# Nanobody changes at the surface of a Thermus DUF6883 protein

The target was a DUF6883 domain-containing protein from Thermus: MALGFSPEAPEALEEALLRHTEEAEEVARRPGFLGQGLVLVLRGPLRGPRREVLLQSVWYLEEEGAAARLVTAYPWRGR

The starting nanobody, numbered sequentially along its chain, was: QVQLQESGGGLVQAGGSLRLSCAASGTLFNVIATGWYRQAPGKERELVAGISSGGGTIYADSVKGRFTISRDNAKNTVYLQMNSLKPEDTAVYYCAVEVFNEDNPYKGLYYWGQGTQVTVSS

A model of the two together, with the target as the first chain:
Amino acid sequence: MALGFSPEAPEALEEALLRHTEEAEEVARRPGFLGQGLVLVLRGPLRGPRREVLLQSVWYLEEEGAAARLVTAYPWRGR
Amino acid sequence: QVQLQESGGGLVQAGGSLRLSCAASGTLFNVIATGWYRQAPGKERELVAGISSGGGTIYADSVKGRFTISRDNAKNTVYLQMNSLKPEDTAVYYCAVEVFNEDNPYKGLYYWGQGTQVTVSS
Repeated sequence: MALGFSPEAPEALEEALLRHTEEAEEVARRPGFLGQGLVLVLRGPLRGPRREVLLQSVWYLEEEGAAARLVTAYPWRGR
Repeated sequence: QVQLQESGGGLVQAGGSLRLSCAASGTLFNVIATGWYRQAPGKERELVAGISSGGGTIYADSVKGRFTISRDNAKNTVYLQMNSLKPEDTAVYYCAVEVFNEDNPYKGLYYWGQGTQVTVSS
């Protein structure tokens, strides 16, 4: 699925992901494997230059309120 | 799937040092954290040290100040530097990873290595 992002201009994807995190709903959260940190699952639009998709994204935070690190993301196709 | 290969175990005298390596291969894009666990005969497996995908580290109280976990992303390898070893550190050391479970976001998926023996003689 082509969203229109360029690997030569990563700032557009970074900005789109930031907006996604601001608009998305929280689907799940749980402690990390090590008993520390937080795994956070979000679902919401990711808007590319050409089109948008509903994205489920998975983030890890060292603690609540810390900067989140993207673990993985994929288009959400149901529910 | 993730495959883990531990190395670096062996026999060492008390006060000595060893460095364990855990090389990971397979599908690595959704790894959340890597940890070192150990199990001595007759005891439960316990967490020794861990490193998250974000670089945060944790240590069991019994190894703080003596053990250091680190990661080389280019080699997909996590290390455990073990200094000032004591006979009570004798155990099989296991590397494990947690991977995000797309089928159940409330539970992790875990992959384990085969273990490497560390024996500390007095």

All structures, and all verdicts on whether a change helped binding, were computed rather than measured.

## Trial 1: G54D

Binder Gly54, in CDR2, lightly brushed the target's Tyr60, Glu62 and Arg69. With G54D, predicted binding was weaker than for the starting design, which remained the reference. The variant could not be placed reliably on the target. Aspartate may have been repelled by Glu62, or the turn may have needed glycine's flexibility.

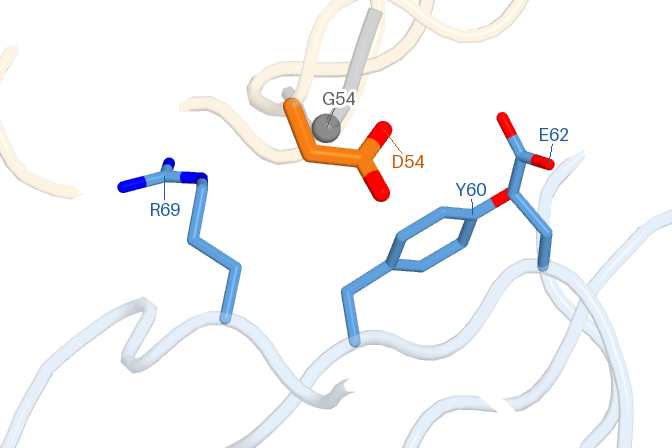
G54D near target Tyr60, Glu62 and Arg69, with the old side chain gray, the new one orange and target residues blue. Each close-up shows one of several predicted models, with close polar atoms joined by dashes; the description keeps to bonds found in a majority of the models.

## Trial 2: E98L + E102D

Both changes lay in CDR3. Glu98 formed a salt bridge with target Arg30, rested against target Phe33 and hydrogen-bonded to its backbone, while Glu102 lay against target Tyr74. The pair gave a predicted loss and was dropped. No dependable complex emerged. Leucine cannot form Glu98's polar bonds and aspartate has less reach than glutamate, so either change could have been responsible.

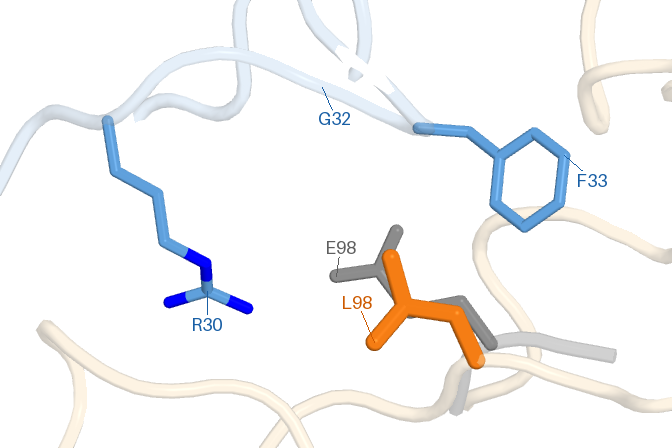
E98L beside target Arg30, Gly32 and Phe33.

## Trial 3: F100L

Phe100 of CDR3 covered Val39, Val41 and Val58 on the target's strands. The predicted effect of F100L was negative, and phenylalanine stayed. The binding geometry became uncertain. Leucine is also hydrophobic, but it was probably too small to span three valines as the flat ring had.

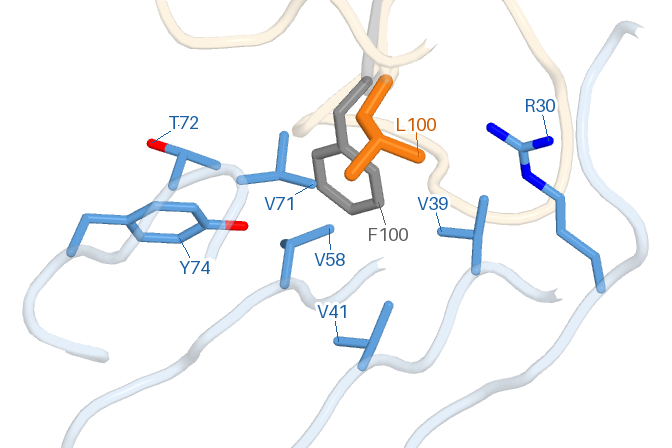
F100L, laid onto the earlier design's pose, with target residues including Val39, Val41 and Val58.

## Trial 4: A33V + E98I

Binder Ala33, in CDR1, and Glu98 both touched the target's loop residue Phe33, and Glu98 also paired with target Arg30. Together the changes were predicted to be deleterious, and neither was kept. The model settled on no trustworthy arrangement. Removing the salt bridge was a plausible cause, though crowding by two β-branched side chains could also have contributed.

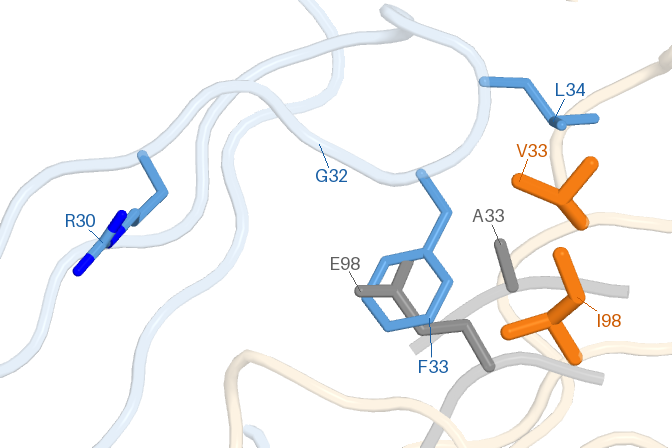
A33V + E98I near target Arg30, Phe33 and Leu34.

## Trial 5: I58F

Ile58 of CDR2 sat against the target's loop residues Leu34 and Gln36. I58F was predicted to be neutral, so the reference stood. Phenylalanine kept only the Gln36 contact, while the binder's framework Tyr37 now met Leu34. The larger ring apparently redistributed the packing without improving it.

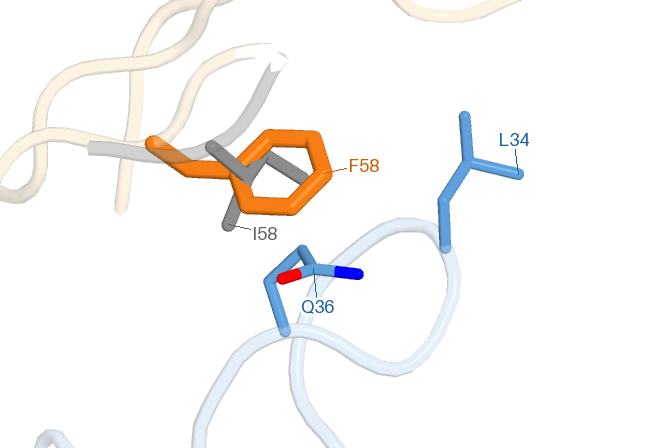
I58F beside target Leu34 and Gln36.

## Trial 6: P105D + Y106W

In CDR3, Pro105 and Tyr106 both leaned on target Ala28, and the Pro105 backbone hydrogen-bonded to target Arg30. The modelled interaction got weaker, and the pair was discarded. The variant's position on the target was unresolved. Losing proline's rigidity may have loosened the loop, or tryptophan may have been too bulky.

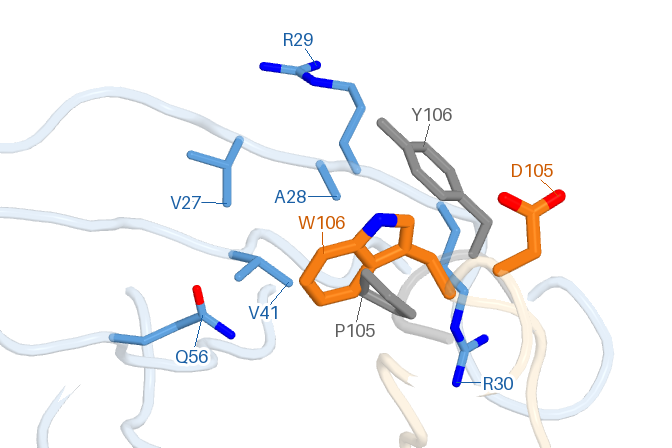
P105D + Y106W with target residues including Ala28, Arg29 and Arg30.

## Trial 7: Y106N

This time Tyr106, with its contact to target Ala28, was changed alone. Predicted binding was about the same, and tyrosine was retained. Asn106 only grazed target Ala28, Arg29 and Arg30. Binder Pro105 left Ala28 and the Ser53 backbone lost its hydrogen bond to target Arg69, while binder Tyr37 gained target Leu34. These contacts did not clearly explain why the change cost so little.

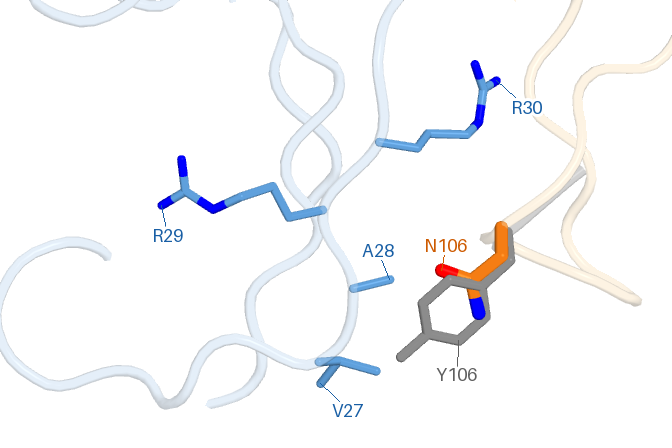
Y106N alongside target Val27, Ala28, Arg29 and Arg30.

## Trial 8: G35H + S53I

Gly35 of CDR1 made scant contact with target Phe33, and Ser53 of CDR2 formed a backbone hydrogen bond to target Arg69. The combination produced a predicted gain and became the reference. His35 lay against Phe33. Ile53 kept the backbone bond and nestled against target Tyr60, Arg69 and Val71, while binder Asn30 gained a hydrogen bond to target Thr72. Added packing probably helped, though this trial alone could not say which change mattered.

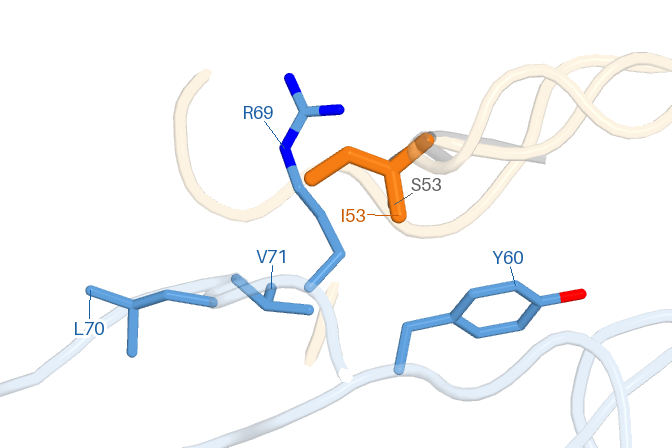
S53I among target Tyr60, Arg69, Leu70 and Val71.

## Trial 9: H35G

H35G removed the ring that rested on target Phe33, leaving Ile53 as the only difference from the start. The predicted effect was negligible, and the reference kept His35. Glycine hardly reached Phe33, and Ile53 lost its backbone bond to target Arg69. The previous gain therefore seemed to come mainly from S53I, whose hydrophobic side chain suited the ring of target Tyr60 and the neighboring Val71.

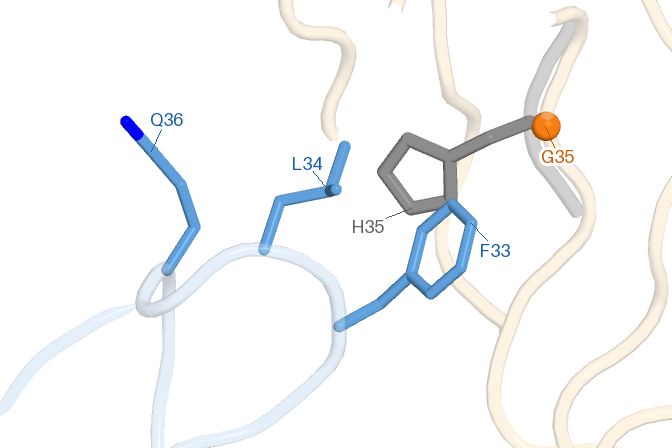
H35G near target Phe33, Leu34 and Gln36.

## Trial 10: S52D

Ser52 of CDR2 touched target Tyr60 and hydrogen-bonded to target Glu62. S52D brought a predicted loss and was not adopted. Aspartate still contacted both residues, but it placed a negative charge close to Glu62, and binder Ile53 lost its backbone bond to target Arg69. Exchanging a hydrogen-bond donor for a repelling carboxylate was the likely cause.

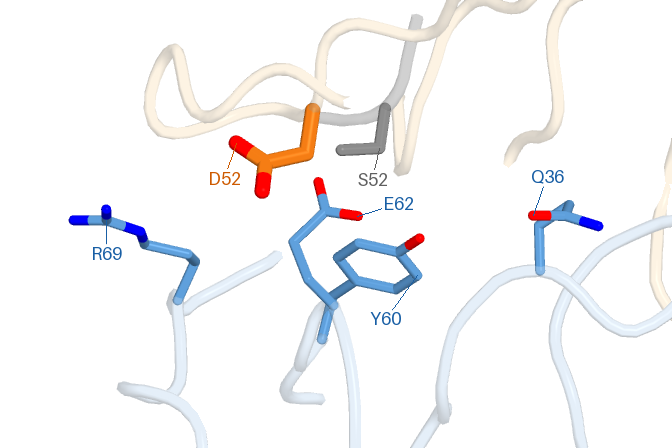
S52D with target Gln36, Tyr60, Glu62 and Arg69.

## Trial 11: I32G + F100P

Ile32 of CDR1 contacted target Val39 and Tyr60, next to the valines covered by binder Phe100. Predicted binding was far weaker, and the reference was unchanged. No credible complex was obtained. Both changes stripped hydrophobic bulk from the same face, and both could have distorted their loops, so the loss could not be assigned to either alone.

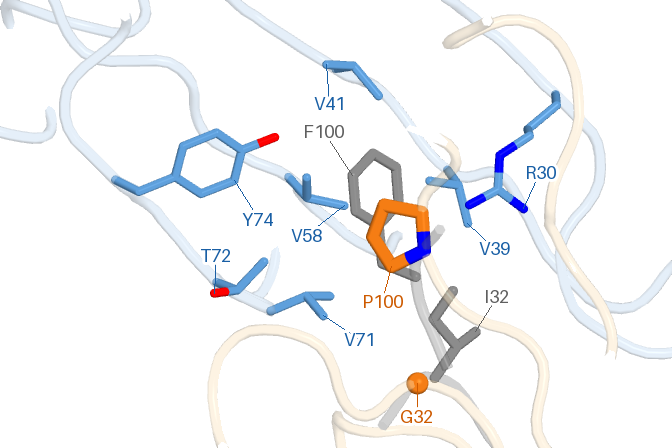
I32G + F100P with target residues including Val39, Val41, Val58 and Val71.

## Trial 12: N30G

Asn30 of CDR1 lay against target Thr72 and hydrogen-bonded to it. N30G was predicted to be beneficial and was carried forward. In place of those contacts, Gly30 made a backbone-to-backbone hydrogen bond with target Val71. Glycine's small size and flexibility probably let the loop approach the strand closely enough for the main chains to pair.

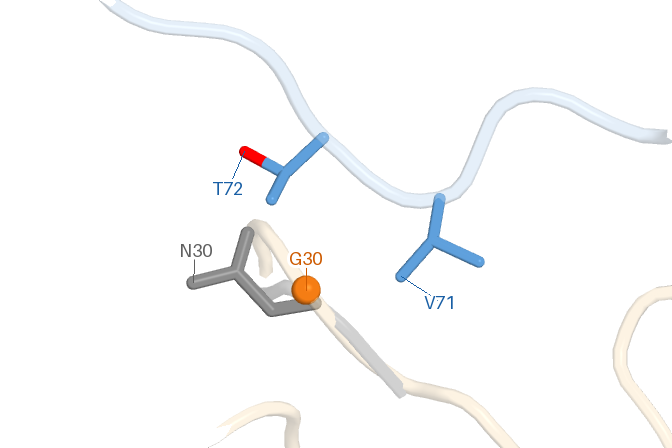
N30G beside target Val71 and Thr72.

## Trial 13: Y106D

Binder Tyr106 still rested on target Ala28 in the new reference. With Y106D the modelled interaction got weaker, so the change was set aside. Aspartate only skimmed target Arg30 and formed no salt bridge. Binder Pro105 lost Ala28, and binder Ile32 lost target Val39. The nearby positive charge apparently did not compensate for the lost packing.

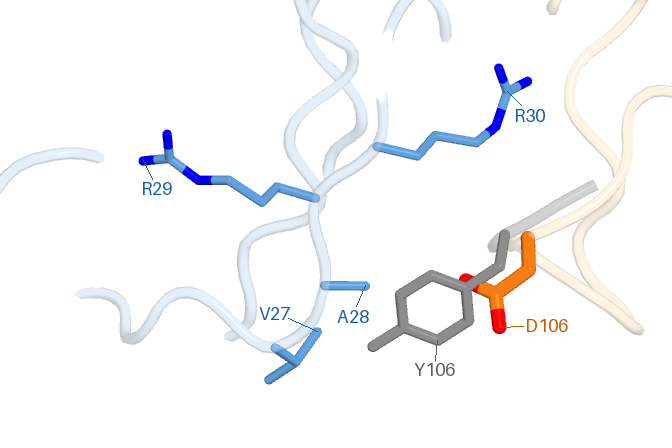
Y106D near target Val27, Ala28, Arg29 and Arg30.

## Trial 14: Y106N

The change from trial 7 again replaced the tyrosine on target Ala28, now in a binder carrying Gly30, His35 and Ile53. Its predicted effect was negative, and Tyr106 stayed. Asparagine made only glancing contact with target Arg29 and Arg30, and the same Pro105 and Ile32 contacts disappeared as with aspartate. Since Y106N had been neutral earlier, the ring's value seemed to depend on the rest of the interface.

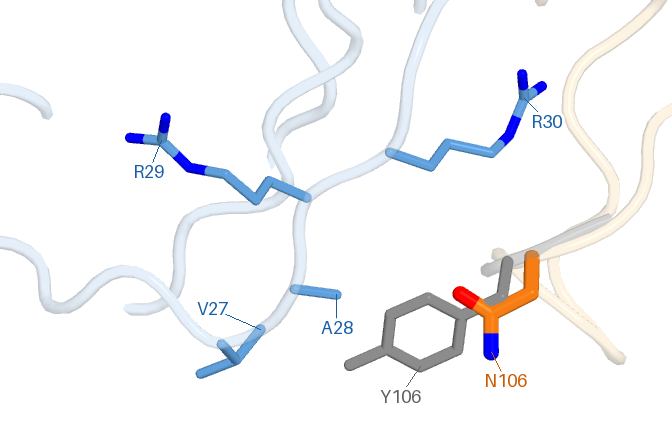
Y106N with target Val27, Ala28, Arg29 and Arg30.

## Trial 15: F29Y + E98V

Phe29 of CDR1 had only marginal contact with target Thr72, while binder Glu98 held its salt bridge to target Arg30. The result was a predicted loss, and both original residues were kept. Tyr29 remained marginal, and Val98 lay against target Phe33 with no charge to offer Arg30. Binder Ala33, His35 and Ile58 all lost Phe33, although Ile32 gained it, and His35 and Gly56 found target Leu34 and Gln36, respectively. The missing salt bridge was a likely cause, consistent with trials 2 and 4, but Glu98 was never changed alone.

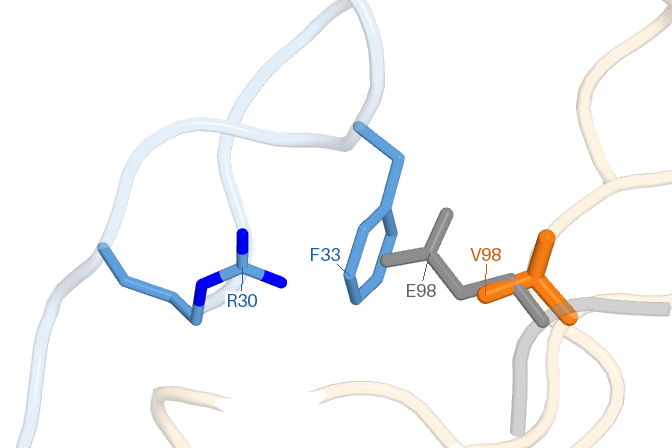
E98V beside target Arg30 and Phe33.

## Trial 16: A33Q

The methyl group of binder Ala33 touched target Phe33. With A33Q, predicted binding was stronger, and the variant became the reference. Glutamine preserved that contact and added a hydrogen bond to target Gln36, although framework Leu47 lost target Leu34. Its long side chain probably suited this mixed site by lying along the ring while reaching a polar partner with its amide.

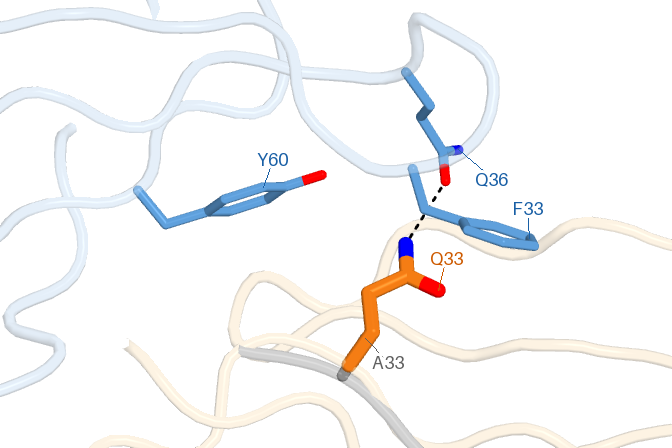
A33Q with target Phe33, Gln36 and Tyr60.

## What the predictions favor for this target

The best design carried N30G + A33Q + G35H + S53I. Its predicted binding was far stronger than that of the start, and its interface was modelled with moderate confidence.

Its sequence was: QVQLQESGGGLVQAGGSLRLSCAASGTLFGVIQTHWYRQAPGKERELVAGISIGGGTIYADSVKGRFTISRDNAKNTVYLQMNSLKPEDTAVYYCAVEVFNEDNPYKGLYYWGQGTQVTVSS

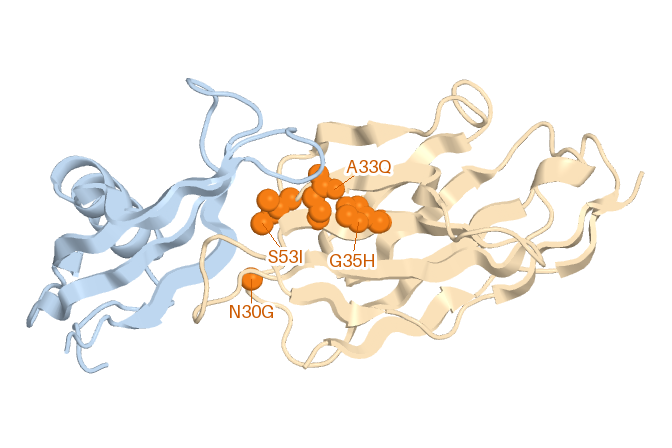
The final complex, with the target pale blue, the binder pale orange and side chains that differ from the start shown as orange spheres.

On the target's strands, the predictions favored substantial hydrophobic side chains: binder Phe100 over Val39, Val41 and Val58, and Ile53 against Tyr60, Arg69 and Val71. Binder Ile32 sat between these patches, though it was never tested alone. Glycine at binder position 30 allowed backbone pairing with target Val71, and Pro105 and Tyr106 covered target Ala28.

Around this core, the predictions favored matched polar partners: binder Gln33 for target Gln36, an uncharged donor such as Ser52 for target Glu62, and probably an acid at position 98 for target Arg30. Binder positions 35 and 58 tolerated the alternatives tried.

The changes to avoid, on these predictions, were aspartate at binder positions 52 and 54 near target Glu62, a smaller side chain at 100, and a small polar residue at 106 in the improved interface. Hydrophobic replacements for Glu98 were also suspect, since every variant containing one had weaker predicted binding.